Minibinder mutations against ribosomal protein L6

The target is 50S ribosomal protein L6 from Schlesneria.

Target sequence: MSRVGKKPIPIPQGVTFAFKDGVATASKGNRTLTVPVDNRISLKVNDGNTVVVERINDNRESRALHGLTRALVNNMVVGLVQPWEVKLEIVGVGYQAALKNNVISLQVGFANNIELKVPEGVSCELPDNTHVVIKSADKHAAGQFAANIRAVRPPEPYKGKGIRYAGEHVRRKAGKAFGS

Starting minibinder sequence: GVNFDLDFENISQEEFKKIFKKYMIENGIDPEEAKVKRPGIFFELYDTLKEALKKGLSNKEAFRYALKFLQ

Folding the sequences together gives this model.
């Protein structure tokens, strides 16, 4: 019932949080993320330690915006402390990746290796030459870069060769020679 | 304009991207400039749309809110 009945969002140590001119901003070190806030929603920052998301009224749209805003603000502050992570696997004999100077090089069956520059705000690590770990405080930047890598050679349905998300179920077809 | 009667709850990311680019142009925003300035923007807009619909916003309300990320 209460407009302030939702649990406060803790602001982790090292994170600076501000709400001004309809925009919530969170920073840690040199990284800054923002979330736009509808004028029917307000944020109250308690002594730099917590954020409470409040709505002006109890109508349907304000309740929807309240839930949305709380979810986005929570993801923003969590991502600054515990970066979002996406793992990829490279499957296939002779398929592998290498990382040098912030460029991932993909050897996945083309005549030449396919290179992708790791975007600003994203880290890319290779635990070995068939596994890729992508991290970012920005969930969507991590997801987009992972998708760009996978799109170079998505898993094929016969042997499962290609680049897939860790744990991705790849639909397989029976072994006809050209059923691709 | 954009047809807000479509089933955006089940829309693919690629279909969403095409439709939202049209919406951006109608609102004076260059989709290619936005993509250069902010890599991952269409993933973010798609996820924001899905979360907004999950929280109970209408299709039109969700589009209007998502546009704020570009302004």
């Amino acid at each position: 019932m209460s407009r302030v009945g939702k649990k406060p969002i803790p602001i982790p140590q090292g994170v600076t949080f501000a709400f001004k001119d309809g925009v919530a901003t969170a920073s840690k070190g040199n990284r800054t993320l923002t979330v736009p806030v509808d004028n029917r929603i307000s944020l109250k920052v308690n002594d730099g330690n917590t954020v409470v998301v409040e709505r002006i009224n109890d109508n349907r749209e304000s309740r929807a915006l309240h839930g949305l805003t709380r979810a986005l603000v929570n993801n923003m502050v969590v991502g600054l402390v515990q970066p979002w992570e996406v793992k990829l696997e490279i499957v296939g004999v002779g398929y592998q990746a290498a990382l040098k100077n912030n460029v991932i090089s993909l050897q996945v069956g083309f005549a030449n290796n396919i290179e992708l520059k790791v975007p600003e705000g994203v880290s890319c690590e290779l635990p070995d030459n068939t596994h890729v770990v992508i991290k970012s405080a920005d969930k969507h930047a991590a997801g987009q870069f992972a998708a760009n890598i996978r799109a170079v050679r998505p898993p094929e349905p016969y042997k499962g060769k290609g680049i897939r998300y860790a744990g991705e179920h790849v639909r397989r077809k029976a072994g006809k020679a050209f059923g691709s | 304009g954009v047809n807000f009667d479509l089933d955006f709850e089940n829309i693919s990311q690629e279909e969403f991207k095409k439709i939202f680019k049209k919406y951006m142009i109608e609102n004076g925003i260059d989709p290619e400039e936005a993509k250069v300035k902010r890599p991952g923007i269409f993933f973010e807009l798609y996820d924001t749309l899905k979360e907004a619909l999950k929280k109970g916003l209408s299709n039109k309300e969700a589009f209007r809110y998502a546009l704020k990320f570009l302004q």

Every structure and binding outcome described here comes from computational prediction, and none has been measured.

1. The candidate is T48I, and predicted affinity is essentially unchanged from the starting design, which serves as the baseline. Binder Thr48, in helix 3, has no consistent contact with the target, and the more hydrophobic isoleucine only grazes target His140. That probably buries too little surface to matter. Thr48 stays.

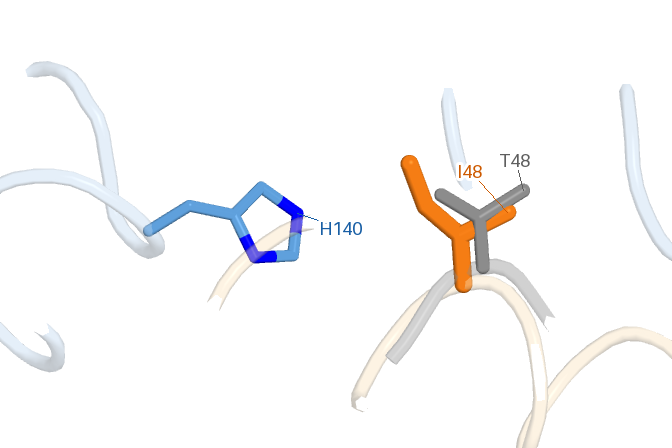
T48I and target His140, with the old side chain in gray, the new one in orange and the target in blue. Throughout, dashed lines are the polar contacts of just the one model drawn; only those that persist from model to model count as bonds in the text.

2. With D47S/E61N, predicted affinity falls. Binder Asp47 in helix 3 hydrogen-bonds to target His140 and rests against it, whereas the shorter serine hardly reaches it. In helix 4, binder Asn61 hydrogen-bonds to target Glu61 but lacks the salt bridge that binder Glu61 makes with target Arg60. The binder shifts, its Leu57 meeting target Leu68 and its Gly56 losing a backbone hydrogen bond to Arg60. Losing either carboxylate could explain the result, and neither mutation is kept.

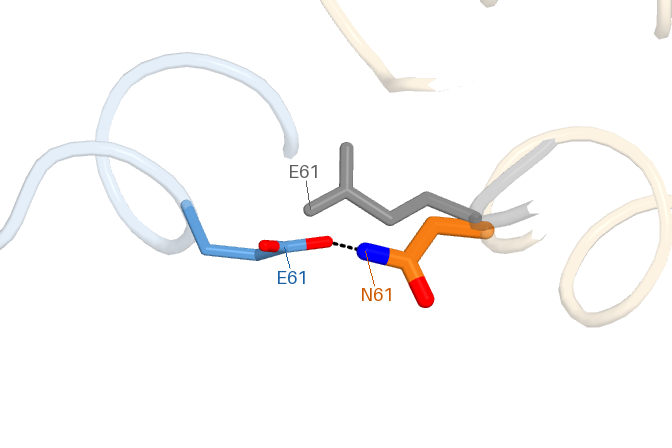
E61N and target Glu61, with the old binder superimposed on the new pose.

3. L57A is strongly disfavored by the calculation. Binder Leu57 lies in the loop between helices 3 and 4, where it nestles against Ala64 and Leu65 of a target helix. The alanine variant cannot be placed reliably on the target, so its contacts are unknown. A methyl group is probably too small to cover this nonpolar patch, which suggests that the leucine is an anchor. Leu57 is retained.

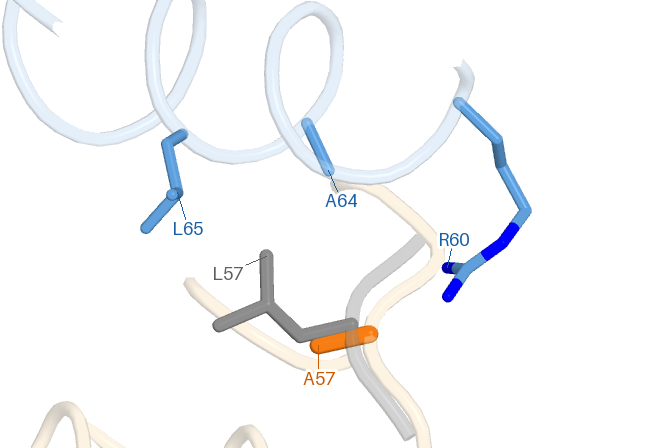
L57A overlaid on the earlier design's pose, with target Arg60, Ala64 and Leu65.

4. The mutation E61D lowers predicted affinity. Aspartate preserves the charge of binder Glu61 but is one methylene shorter. It loses the salt bridge to target Arg60 and the packing against target Glu61, yet remains near the latter's negative charge. The backbone hydrogen bond from binder Gly56 to Arg60 also disappears. Reach appears to matter here along with charge, and the baseline stands.

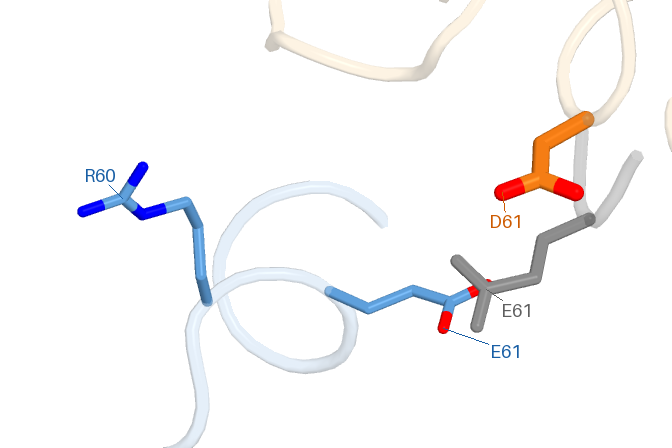
E61D with target Arg60 and Glu61.

5. K55H is favored by the calculation. Binder Lys55, at the end of helix 3, lies across target Ala64, Gly67 and Leu68, while histidine touches just Gly67 and Leu68. The contacts alone do not explain the gain. Possibly a compact, mostly neutral ring suits the shallow surface at a glycine better than a flexible, charged chain does. His55 enters the baseline.

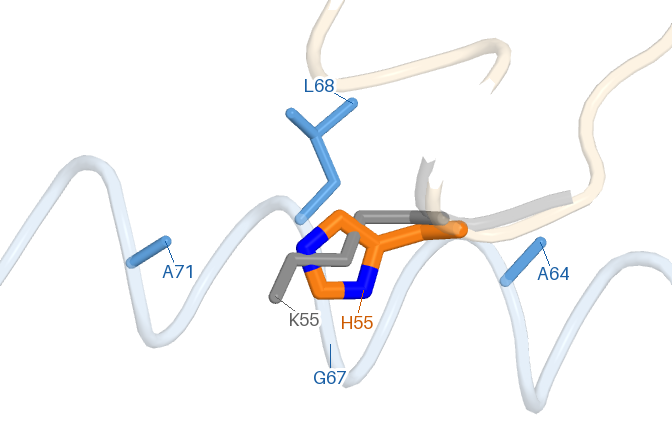
K55H with target Ala64, Gly67, Leu68 and Ala71.

6. For the charge reversal E44K, predicted affinity rises. Binder Glu44 in helix 3 touches target His140 but sits close to target Asp138, another acid. Lysine gives up the His140 contact and forms a salt bridge with Asp138, while binder Gln13 in helix 1 gains a hydrogen bond to target Gln144. Turning repulsion into attraction is the likely benefit. Lys44 is carried forward with His55.

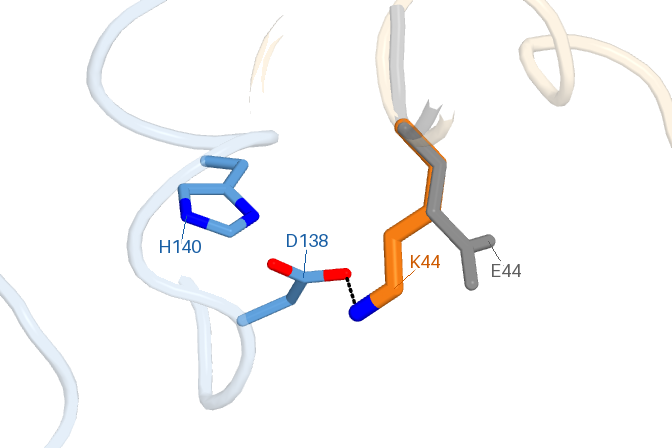
E44K with target Asp138 and His140, the old binder superimposed on the new pose.

7. For the charge reversal E61R, predicted affinity falls. Binder Arg61 forms a salt bridge with target Glu61, but it gives up the bridge to target Arg60 and approaches the positive charge of target Arg40. The binder also moves. Its Phe43 gains contact with target Gly143, and its Lys44 and Asp47 gain interactions with target His140. Meanwhile binder Gln13, Arg64 and Lys68 lose their respective interactions with target Gln144, Glu61 and Asp38. This patch of mixed charge seems better served by glutamate, which stays.

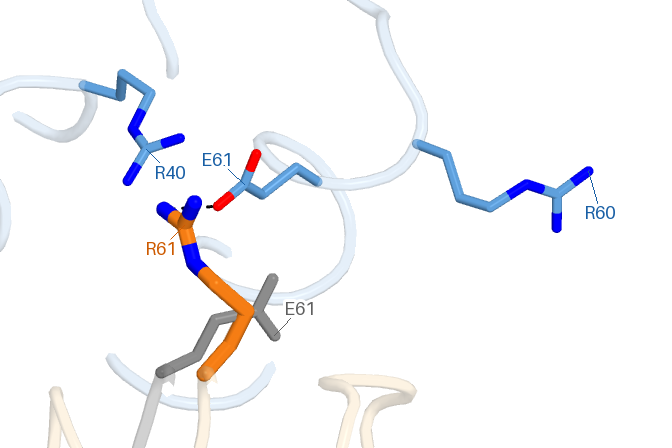
E61R with target Arg40, Arg60 and Glu61.

8. The candidate T48Q is disfavored by the calculation. Where binder Thr48 has no lasting partner, glutamine brushes target Leu72. Elsewhere, binder Gln13 loses its hydrogen bond to target Gln144, and binder Arg64 loses its salt bridge to target Glu61. The longer polar side chain may disturb the fit while offering little in return. The baseline is unchanged.

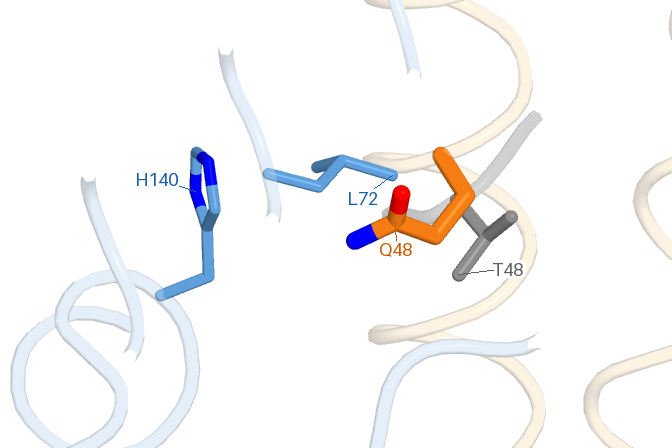
T48Q with target Leu72 and His140.

9. With E9M/Y46P, predicted affinity rises. Binder position 9 is in a loop and has no persistent target contact as either glutamate or methionine. In helix 3, binder Tyr46 only skims target Gln144, whereas proline settles against it. Binder Asp47 gains a backbone hydrogen bond to Gln144, and binder Lys44 now packs against target Asp138 and His140. Proline restricts the backbone and often bends a helix, so it may help this segment fit, although the candidate does not separate the two mutations. Both join the baseline.

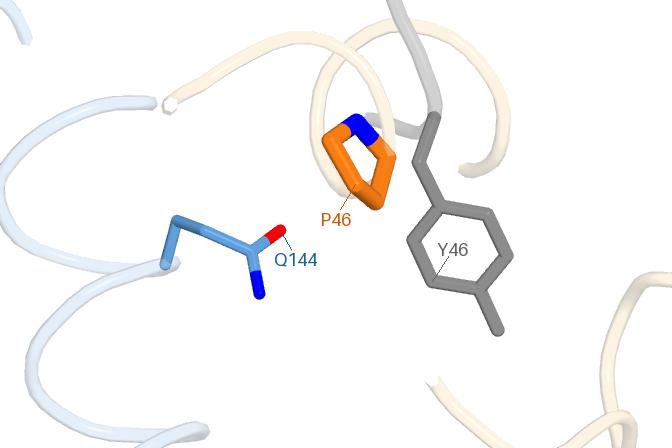
Y46P with target Gln144.

10. The pair T48I/F69Y is favored by the calculation. In the current baseline, binder Thr48 touches and hydrogen-bonds to target His140, and isoleucine keeps only the packing. In helix 4, binder Tyr69 lies against target Pro36 just as phenylalanine does. These contacts offer no clear reason for the gain. T48I alone is neutral in candidate 1, but its surroundings have since changed, so the credit cannot simply go to tyrosine. Both mutations are kept.

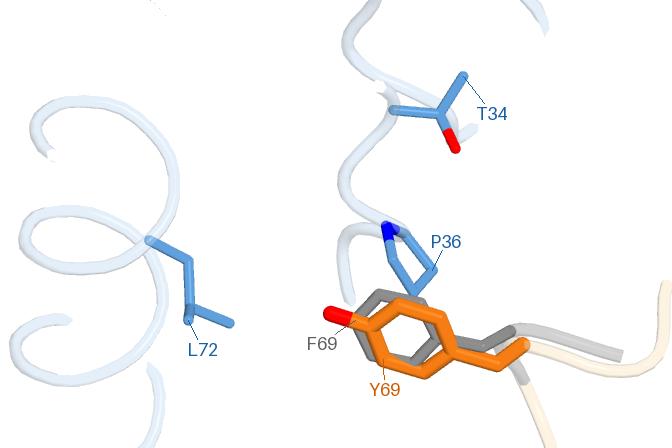
F69Y with target Thr34, Pro36 and Leu72.

11. K44R/Y69F lowers predicted affinity. Binder Arg44 preserves the salt bridge to target Asp138 and the contact with target His140, and adds packing against Asp138. Binder Phe69 still meets target Pro36, so no lost contact accounts for the decline. A preference for tyrosine at 69 would fit both this candidate and the previous one, but the bulkier charged group of arginine could also be responsible. Lys44 and Tyr69 remain.

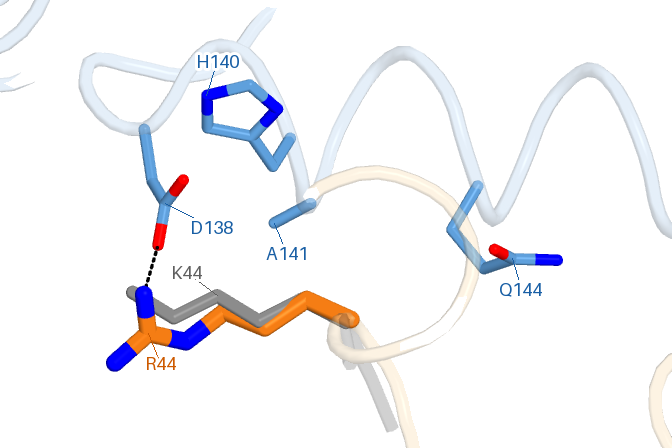
K44R with target Asp138, His140, Ala141 and Gln144.

12. With E51Y/A52K, predicted affinity falls sharply. Both positions are in binder helix 3, where Glu51 touches target Leu68 and His140 and Ala52 sits against Leu68. The calculation finds no dependable arrangement for the variant complex. An aromatic ring at 51 may crowd the interface, or lysine at 52 may force bulk and charge against a nonpolar side chain. The two effects cannot be separated, and the baseline holds.

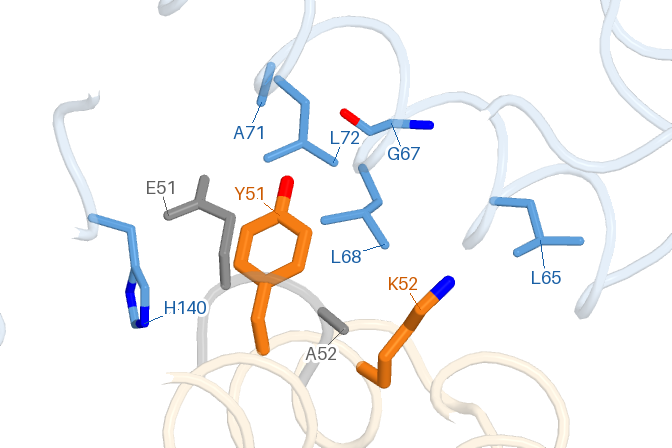
E51Y/A52K with target Leu65, Gly67, Leu68, Ala71, Leu72 and His140.

13. The candidate P46Y/H55F is disfavored by the calculation. Restoring binder Tyr46 removes the packing of that position against target Gln144. Binder His55 by now hydrogen-bonds to the backbone of target Gly67. Phenylalanine cannot do so, although it still covers Gly67 and Leu68 and extends to target Ala71. Binder Gln13 also loses a hydrogen bond to target Asn148, and binder Phe43 leaves target Pro119 and Ala141. Either mutation could contribute, and neither is adopted.

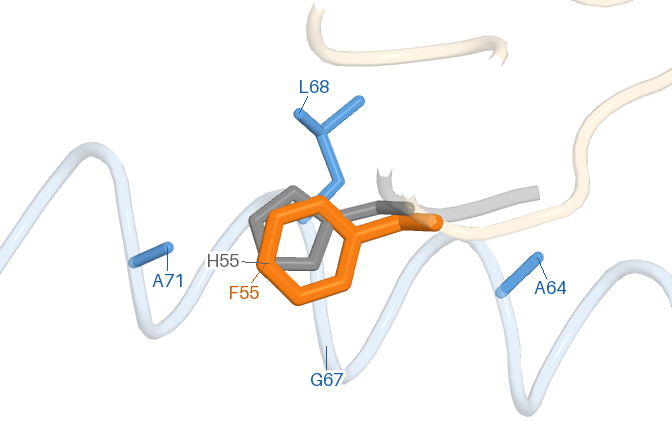
H55F with target Ala64, Gly67, Leu68 and Ala71.

14. K68R leaves predicted affinity about level. Binder Lys68 in helix 4 lies against target Pro36 and Asp38. Arginine keeps the Pro36 contact and exchanges the Asp38 contact for a hydrogen bond to the backbone of target Val37. The trade appears roughly even, so the baseline retains lysine.

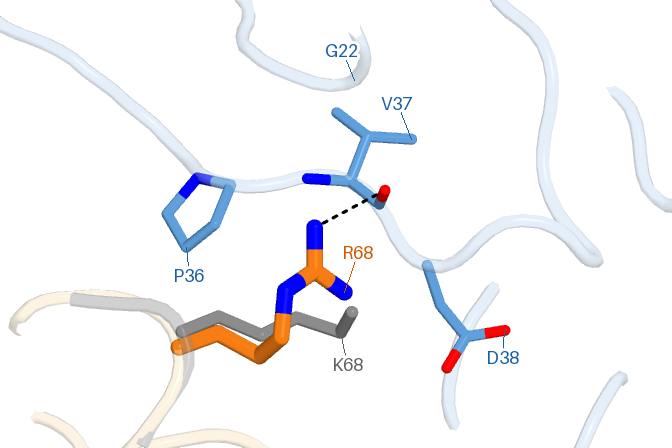
K68R with target Gly22, Pro36, Val37 and Asp38.

15. For P46I, predicted affinity falls steeply. Binder Pro46 rests against target Gln144, while isoleucine finds no stable partner. As in candidate 13, binder Gln13 loses its hydrogen bond to target Asn148, and binder Phe43 parts from target Pro119 and Ala141. Here those losses follow from replacing proline alone, suggesting that its backbone geometry positions other interface residues in a way that hydrophobic bulk cannot. Pro46 stays.

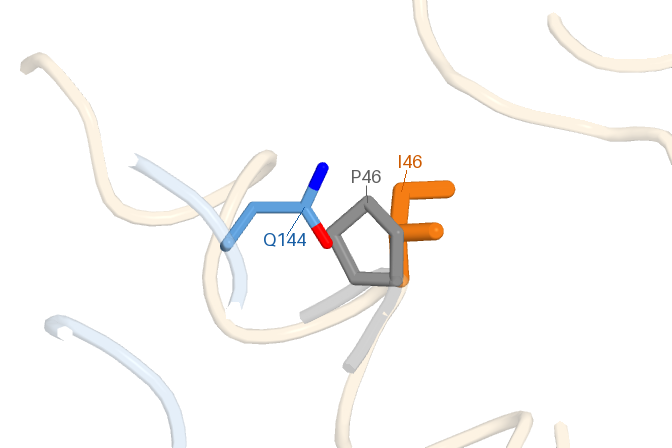
P46I with target Gln144.

The best design is candidate 10, which carries E9M/E44K/Y46P/T48I/K55H/F69Y. The calculation strongly favors it over the starting design and predicts its interface with confidence.

Final sequence: GVNFDLDFMNISQEEFKKIFKKYMIENGIDPEEAKVKRPGIFFKLPDILKEALKHGLSNKEAFRYALKYLQ

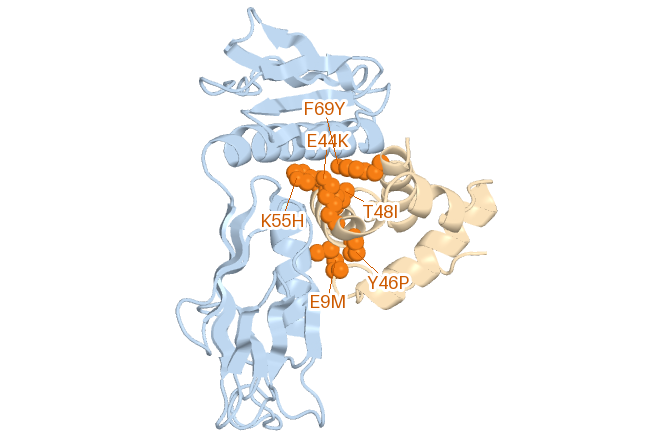
The whole final complex, with the target in pale blue, the binder in pale orange and side chains that differ from the start as orange spheres.

The predictions favor a binder that closely covers the nonpolar face of the target helix bearing Ala64, Leu65, Gly67, Leu68 and Leu72. Binder Leu57 appears to anchor this region, accompanied by Glu51, a small Ala52 and a histidine at 55 that can both pack and hydrogen-bond to the target backbone. Binder Tyr65, which is never varied, links that helix to target Pro36. The same proline is met by binder Tyr69 and by a long basic side chain at 68, where lysine and arginine fare about equally.

Around target His140 and Gln144, the favored arrangement has an aromatic Phe43, a rigid Pro46, a hydrogen-bonding Asp47 and a nonpolar Ile48 on the binder, with its Gln13 reaching target Asn148. The calculation also favors matching charges locally, with lysine at binder position 44 facing target Asp138 and glutamate at 61 reaching target Arg60.

The predictions argue most strongly against trimming binder Leu57 to alanine, replacing Pro46 with isoleucine, and introducing tyrosine and lysine together at 51 and 52. They also disfavor glutamate at 44, glutamine at 48, and either shortening the side chain or reversing its charge at 61.